The binder covers a largely helical surface of an Hpt domain-containing protein from Zoogloea, where aspartate and glutamate side chains lie among leucines and glycines. It is an antibody Fv, numbered here sequentially along each chain. All structures and binding effects are computed predictions, with no experimental measurement behind them.

Target sequence: MIHWQDLESRYAGKPEFIRKLLGVFVNSQTPTVDELRVMAADGDTENLARLAHSLKGSAGNIMARDLMGLALETEHAARDKLPEAMGLACDLADGLNATLAEIAERLKA

Starting design: VH: QVQLVQSGAEVKKPGSSVKVSCKASGGSFSDYNIHWVRQAPGQGLEWIGRILPIFGVTNYNQKFKGRATITADKSTSTAYMELSSLRSEDTAVYYCARPAERARFYLDYWGQGTLVTVSS VL: QIQLTQSPSSLSASVGDRVTITCSASSSNNYIYWYQQKPGKAPKAWIYYTDNLESGVPSRFSGSGSGTDYTLTISSLQPEDFATYYCQQHYHSLITFGGGTKVEIK

Structure prediction before any mutation:
């Protein structure tokens, strides 16, 4: 999910910066899990597109490229009002939750 | 071209388990949903569940929750469906299927099917 | 959870007949999908988003409907059209199939 080698290579010699970057991601994106599920339940395509766009940028900052890709697909489906948008929103919420768990496990070291 | 190739037919006894494989080729694997659908003889299509391999996310038809386990091995581009506590009514052809596009939830590509026979 | 009811469960018709199959959903939705299945074969994707034919589907097939009521129509039935047709919807990532409609040639 996170491309750890790429992240560590980009910030070689700065492990404390990586930990801070991941901490900022966790703080800012933990509420997003439930927000995505609410938007899916409400059918709120306009706000879903904006939230997915924001998550795409944040996922990119930590080299979570798989999450970034799913956020991009969700954003596009929501903007086009495709019937797939709300199922993608739920998948994105689950993928984000899995990414947050991956970060938590890594930060225990 | 995307192809889904399933494991061969199986004969099982009641109470046992079966694990059917579905190997994908001719395209991306990890970022597409893989669905499992079964069809009992002379009956309609019944959705079992799905996996999104890249995150390991699964959903199941409530009827199969607790008995069905869907997994994926990204390194071999292979999905698996395991059904436990088999009964005679589980006799069916089991299909894997996936959409042509990530954003779609209709099933463009289907495996050839795997007959599972449950008899004493 | 969505339930889909197809009607009729089976029908017999002659070559050249107009055939209509219905699919009724337990709750309103904006789209439906259709599959064709021949004996001993996997289903084939046939119609998506209610009225869009998959590549290779003959133009005698059409789809229509909205809300809870959808139809698949074959304007002039051909011998190769005998098959079972399934409708499908989804709610988020959860899929439901209709019970199927078997079309037999007289």
């Amino acid at each position: 999910m996170i491309h750890w080698q790429d992240l560590e290579s980009r910030y070689a010699g700065k492990p404390e910066f990586i930990r801070k970057l991941l901490g900022v991601f966790v703080n800012s994106q933990t509420p997003t899990v439930d927000e995505l599920r609410v938007m899916a339940a409400d059918g709120d395509t306009e706000n879903l597109a904006r939230l997915a766009h924001s998550l795409k940028g944040s996922a990119g900052n930590i080299m979570a490229r798989d999450l970034m890709g799913l956020a991009l697909e969700t954003e596009h489906a929501a903007r086009d009002k495709l019937p797939e948008a709300m199922g993608l929103a739920c998948d994105l919420a689950d993928g984000l939750n899995a990414t947050l768990a991956e970060i938590a496990e890594r930060l225990k070291a | 071209q995307v192809q889904l190739v399933q494991s061969g037919a199986e004969v099982k006894k009641p109470g046992s388990s079966v694990k059917v494989s579905c190997k994908a080729s001719g395209g991306s694997f990890s970022d597409y949903n893989i669905h499992w659908v079964r069809q009992a003889p002379g009956q309609g299509l019944e959705w079992i569940g799905r996996i999104l391999p890249i995150f390991g996310v699964t959903n199941y038809n409530q009827k199969f929750k607790g008995r069905a386990t869907i997994t994926a091995d990204k390194s071999t581009s292979t999905a698996y469906m395991e059904l436990s506590s088999l009964r005679s009514e589980d006799t069916a052809v089991y299909y894997c299927a996936r959409p042509a596009e990530r954003a779609r939830f209709y099933l463009d590509y289907w495996g050839q099917g795997t007959l599972v026979t449950v008899s004493s | 959870q969505i339930q889909l009811t197809q009607s009729p469960s089976s029908l017999s018709a002659s070559v050249g007949d107009r055939v209509t199959i219905t699919c009724s959903a337990s709750s309103s939705n904006n789209y439906i999908y259709w599959y064709q299945q021949k004996p001993g074969k996997a289903p084939k994707a046939w119609i998506y988003y209610t009225d869009n034919l998959e590549s290779g589907v003959p133009s005698r097939f059409s789809g229509s409907g909205s809300g809870t009521d959808y139809t698949l129509t074959i304007s002039s039935l051909q011998p190769e059209d005998f098959a079972t047709y399934y409708c499908q919807q989804h709610y988020h990532s959860l899929i439901t199939f209709g019970g199927g409609t078997k079309v037999e040639i007289k």

Each mutant is built on and compared with the parent sequence, meaning the best design up to that point.

## Mutant 1

Heavy-chain Ala103Val + light-chain Asn29Val alters a CDR-H3 alanine resting on target Leu88 and a CDR-L1 asparagine with no stable target contact. Predicted affinity falls. The model cannot place the mutant reliably; valine may crowd Leu88, but either substitution could be responsible.

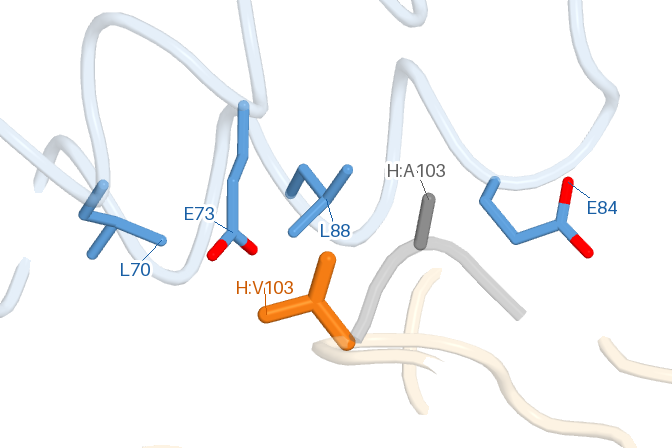
Heavy-chain Ala103Val overlaid on the parent pose near target Leu70, Glu73, Glu84 and Leu88, with the old side chain gray, the new orange and target residues blue. In every panel, a dashed line is a polar contact in that particular model; some don't hold up in repeat predictions, and the text doesn't count them.

## Mutant 2

Heavy-chain Phe55Lys + Phe105Lys replaces two rings. Phe55, in CDR-H2, lies against target Met1, Asp66, Leu67, Leu70 and Gly95, while Phe105, in CDR-H3, covers target Glu84 and Gly87. The pair comes out behind in the prediction. No dependable complex emerges, and charges complementary to the acidic surface seem not to repay the lost aromatic packing.

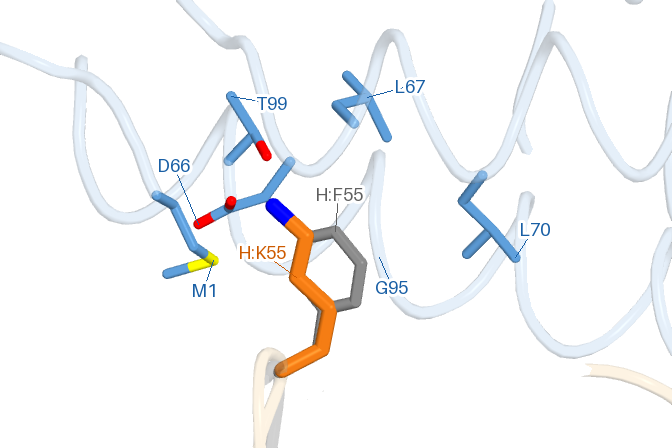
Heavy-chain Phe55Lys overlaid on the parent pose near target Met1, Asp66, Leu67 and Leu70.

## Mutant 3

Heavy-chain Phe55Trp + Phe105Asn enlarges the ring beside target Leu67 and Leu70 and removes the one over target Gly87. Predicted affinity is lower. The binding geometry is uncertain, and excess bulk at one site or lost packing at the other could explain the result.

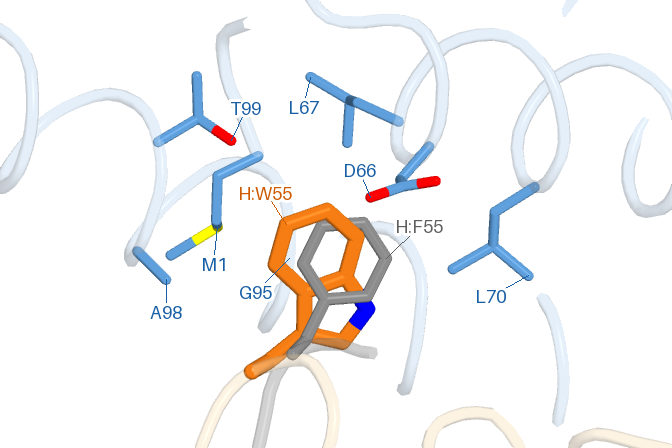
Heavy-chain Phe55Trp near target Met1, Asp66, Leu67 and Leu70.

## Mutant 4

Heavy-chain Arg104His changes a CDR-H3 residue that only grazes target Glu84. The mutant scores about level with the parent sequence, which is retained. Histidine settles against Glu84, and heavy-chain Arg50 gains a salt bridge to target Asp94, but light-chain Tyr49 loses its hydrogen bond to Glu84. These and other shifts may cancel.

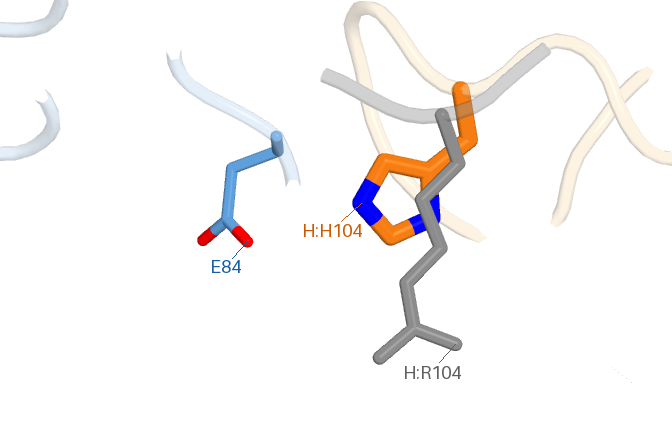
Heavy-chain Arg104His beside target Glu84, with the parent overlaid on the new pose.

## Mutant 5

Heavy-chain Asn33Ala + Arg102Lys replaces a CDR-H1 asparagine that brushes target Asp91 and a CDR-H3 arginine that lies against target Glu73 in a salt bridge. Predicted affinity rises sharply, and both substitutions are carried forward.

Ala33 makes no lasting contact and Lys102 only skims target Glu84, but heavy-chain Arg104 now pairs with Glu73. The loop may sit better with this arginine supplying the bridge, although neither substitution can be credited separately.

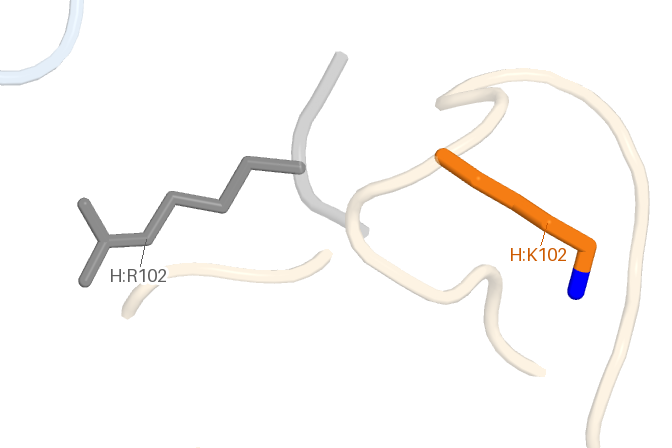
Heavy-chain Arg102Lys, with the parent overlaid on the new pose and no target residue close enough to draw.

## Mutant 6

Heavy-chain Phe55Leu puts a smaller hydrophobic side chain in place of the ring on target Leu67, Leu70 and Gly95. By the model, this mutant is much less likely to bind. It finds no convincing orientation, which suggests that the patch needs the size or flatness of phenylalanine as well as its hydrophobicity.

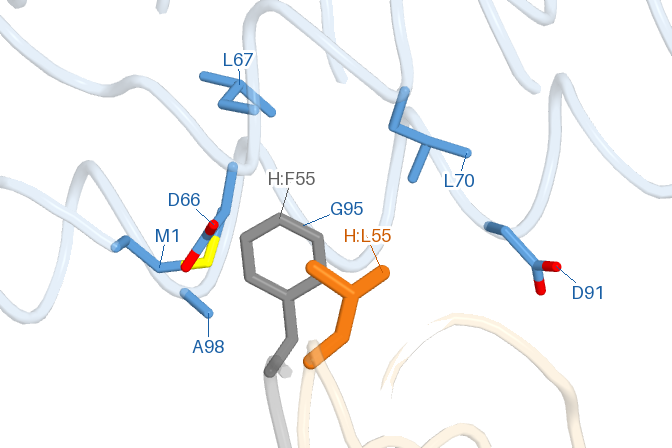
Heavy-chain Phe55Leu near target Asp66, Leu67, Leu70 and Gly95.

## Mutant 7

Light-chain Tyr31Phe removes the hydroxyl from a CDR-L1 ring that leans on target Pro83. It scores below the parent sequence. Phenylalanine still meets Pro83, so the contacts leave the loss unexplained.

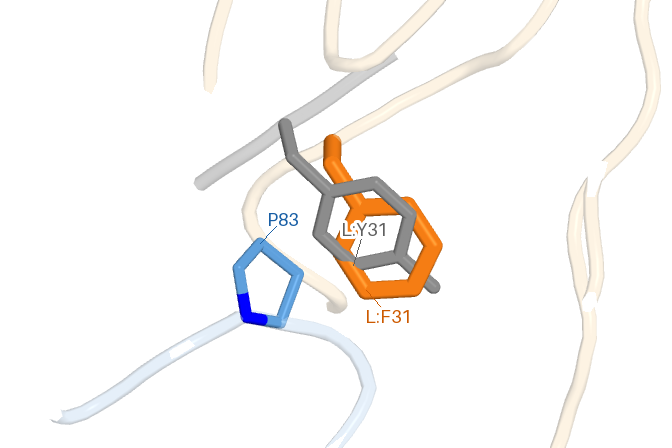
Light-chain Tyr31Phe beside target Pro83.

## Mutant 8

Heavy-chain Val57Leu lengthens a CDR-H2 side chain that abuts target Asp94. Predicted affinity falls steeply. The complex is no longer well defined, plausibly because there is too little room for leucine against the target helix.

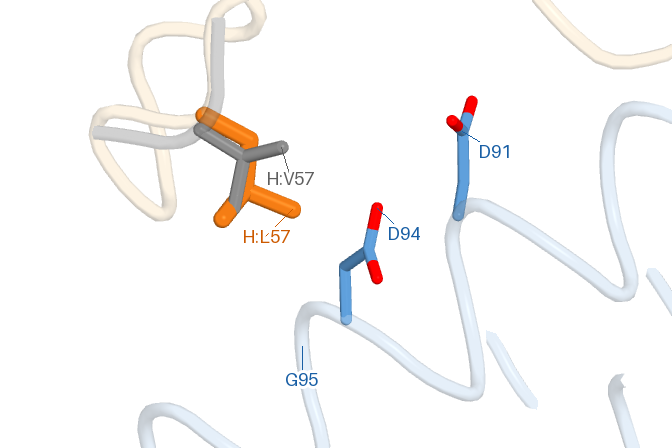
Heavy-chain Val57Leu near target Asp91, Asp94 and Gly95.

## Mutant 9

Heavy-chain Arg50His + Arg104Lys alters two salt bridges: CDR-H2 Arg50 pairs with target Asp91, while Arg104 pairs with target Glu73 and touches Leu88. The mutant comes out far behind in the prediction and has no reliable placement. Histidine is shorter and mostly neutral, and lysine lacks arginine's broad hydrogen-bonding group, so either bridge could suffer.

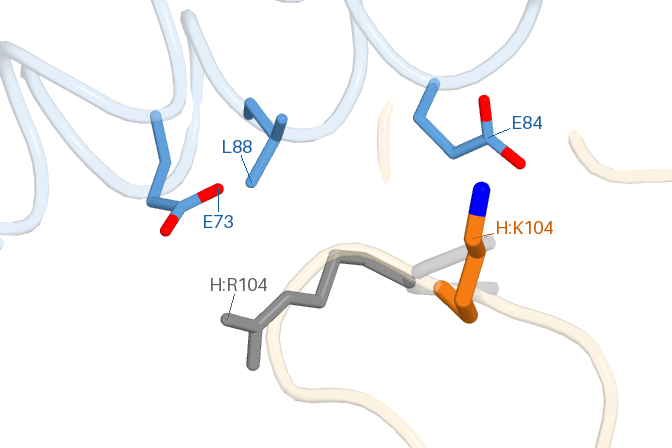
Heavy-chain Arg104Lys near target Glu73, Glu84 and Leu88.

## Mutant 10

Heavy-chain Val57Thr exchanges a methyl for a hydroxyl in the residue touching target Asp94. Predicted affinity is higher, and this becomes the parent sequence. Threonine keeps the same contact; a slightly smaller, less hydrophobic side chain may sit more easily beside the carboxylate.

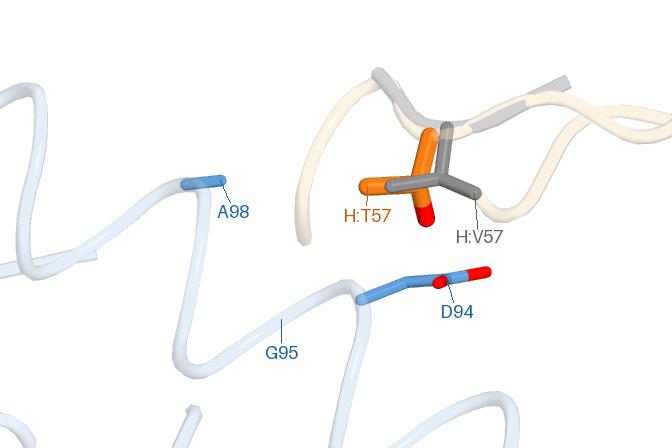
Heavy-chain Val57Thr near target Asp94, Gly95 and Ala98.

## Mutant 11

Heavy-chain Phe55Leu + light-chain Tyr33Val removes the ring on target Leu67 and Leu70, along with a CDR-L1 tyrosine that has no persistent target contact. The combination scores far below the parent sequence. The binder adopts a different pose, with Leu55 on target Met68 and Leu72. Phe55Leu was already costly alone and may account for the loss, leaving the effect of Tyr33Val unknown.

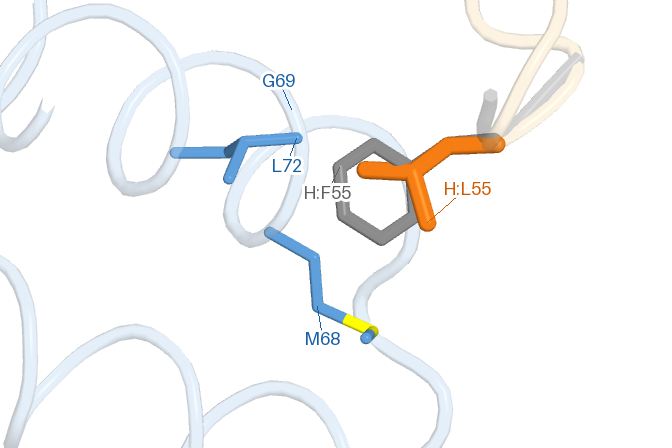
Heavy-chain Phe55Leu near target Met68, Gly69 and Leu72, with the parent overlaid on the new pose.

## Mutant 12

Heavy-chain Thr57Ala trims the side chain against target Asp94 to a methyl. The mutant comes out ahead in the prediction, and alanine is carried forward. It still touches Asp94, which gains a salt bridge from heavy-chain Arg50, while light-chain Ser93 loses its hydrogen bond to target Asp91. Across leucine, valine, threonine and alanine, smaller fares better, perhaps by letting the loop approach the helix more closely.

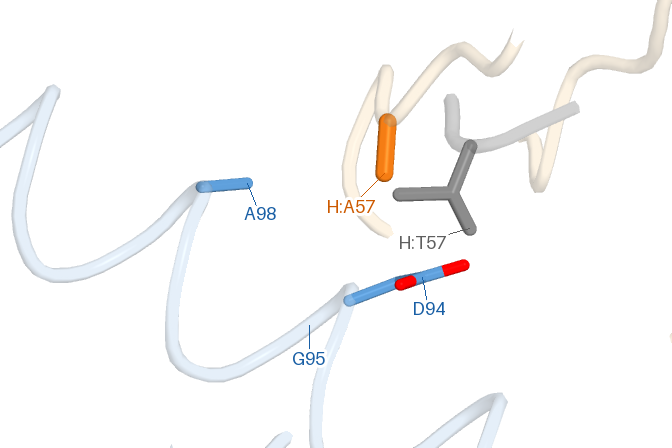
Heavy-chain Thr57Ala near target Asp94, Gly95 and Ala98.

## Mutant 13

Heavy-chain Arg50Tyr + light-chain Asn30Gly replaces the arginine bridging target Asp91 and Asp94 and a CDR-L1 asparagine hydrogen-bonded to the backbone of target Ala40. Predicted affinity is much lower. No trustworthy structure results; tyrosine lacks the charge and glycine the side-chain amide, so both may contribute.

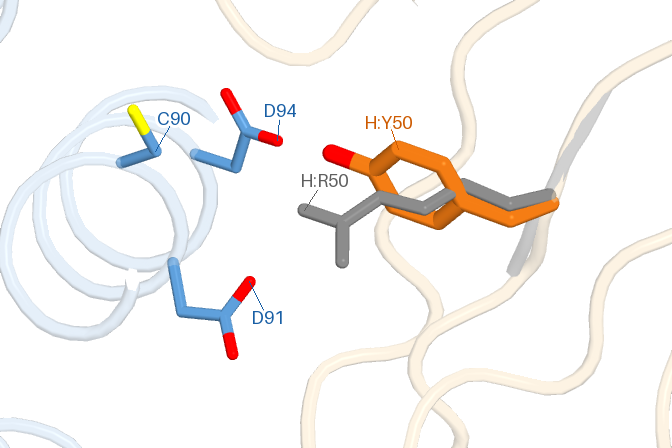
Heavy-chain Arg50Tyr overlaid on the parent pose near target Cys90, Asp91 and Asp94.

## Mutant 14

Heavy-chain Phe55His changes the ring that contacts target Asp66, Leu67, Leu70 and Gly95. A large fall in predicted affinity follows, and the binder's position becomes uncertain. Aromatic character alone appears insufficient, with histidine probably too small and polar for the leucines.

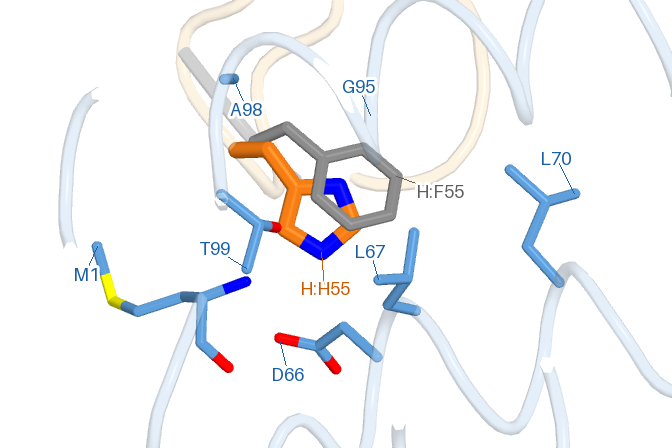
Heavy-chain Phe55His overlaid on the parent pose near target Asp66, Leu67, Leu70 and Gly95.

## Mutant 15

Heavy-chain Leu52His replaces a CDR-H2 leucine lying against target Asp91. The model makes this mutant far less likely to bind. Histidine holds no stable contact, although heavy-chain Phe55 regains target Met1. Leucine probably supplies a close fit beside the Asp91 salt bridges that a rigid polar ring cannot reproduce.

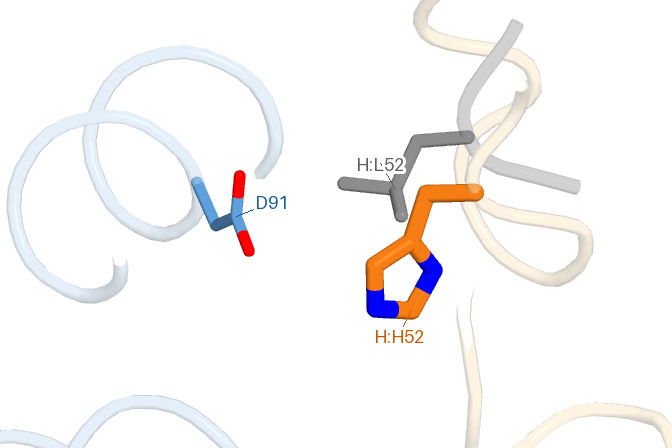
Heavy-chain Leu52His near target Asp91.

## Mutant 16

Heavy-chain Phe55Gly + Arg104Asn removes the ring on target Leu67 and Leu70 and an arginine that now bridges target Glu73 and Asp91 while lying across Gly87 and Leu88. The mutant scores far below the parent sequence. The model settles on no clear complex, consistent with losing both nonpolar packing and charge pairing, though their shares cannot be separated.

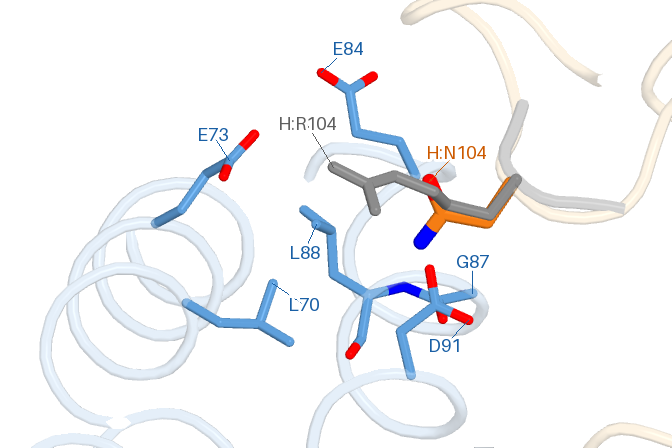
Heavy-chain Arg104Asn overlaid on the parent pose near target Glu73, Gly87, Leu88 and Asp91.

## What the predictions favor

The best design is mutant 12, which carries heavy-chain Asn33Ala + Val57Ala + Arg102Lys. Its predicted affinity is far higher than that of the starting design, and its interface is modelled with confidence.

Final design: VH: QVQLVQSGAEVKKPGSSVKVSCKASGGSFSDYAIHWVRQAPGQGLEWIGRILPIFGATNYNQKFKGRATITADKSTSTAYMELSSLRSEDTAVYYCARPAEKARFYLDYWGQGTLVTVSS VL: QIQLTQSPSSLSASVGDRVTITCSASSSNNYIYWYQQKPGKAPKAWIYYTDNLESGVPSRFSGSGSGTDYTLTISSLQPEDFATYYCQQHYHSLITFGGGTKVEIK

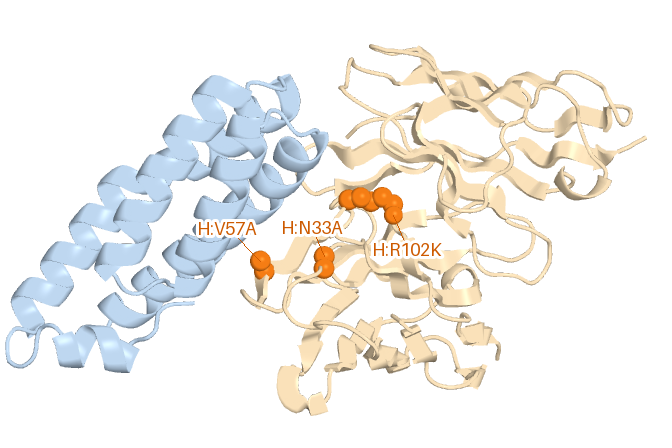
The whole final complex, with the target pale blue, the binder pale orange and side chains that differ from the start as orange spheres.

The predictions favor heavy-chain arginines facing the target's acids: Arg50 for Asp91 and Asp94, and Arg104 for Glu73 and Asp91. The evidence for both comes from contacts and double mutants. Position 104 tolerates histidine in the starting design, and its arginine takes up the bridging role once heavy-chain Ala33 and Lys102 are present.

In heavy-chain CDR-H2, the model prefers phenylalanine at 55 on the target's leucine patch, leucine at 52 against target Asp91, and a small residue at 57. Heavy-chain Ile54 and Phe105 add packing. Light-chain Tyr31, preferred to phenylalanine, joins Tyr49 on target Pro83, while light-chain Asn30, His92 and Ser93 meet target Ala40, Arg37 and Asp94, respectively.

The clearest predicted penalties to avoid are in the heavy chain: leucine or histidine at 55, histidine at 52, and added bulk at 57.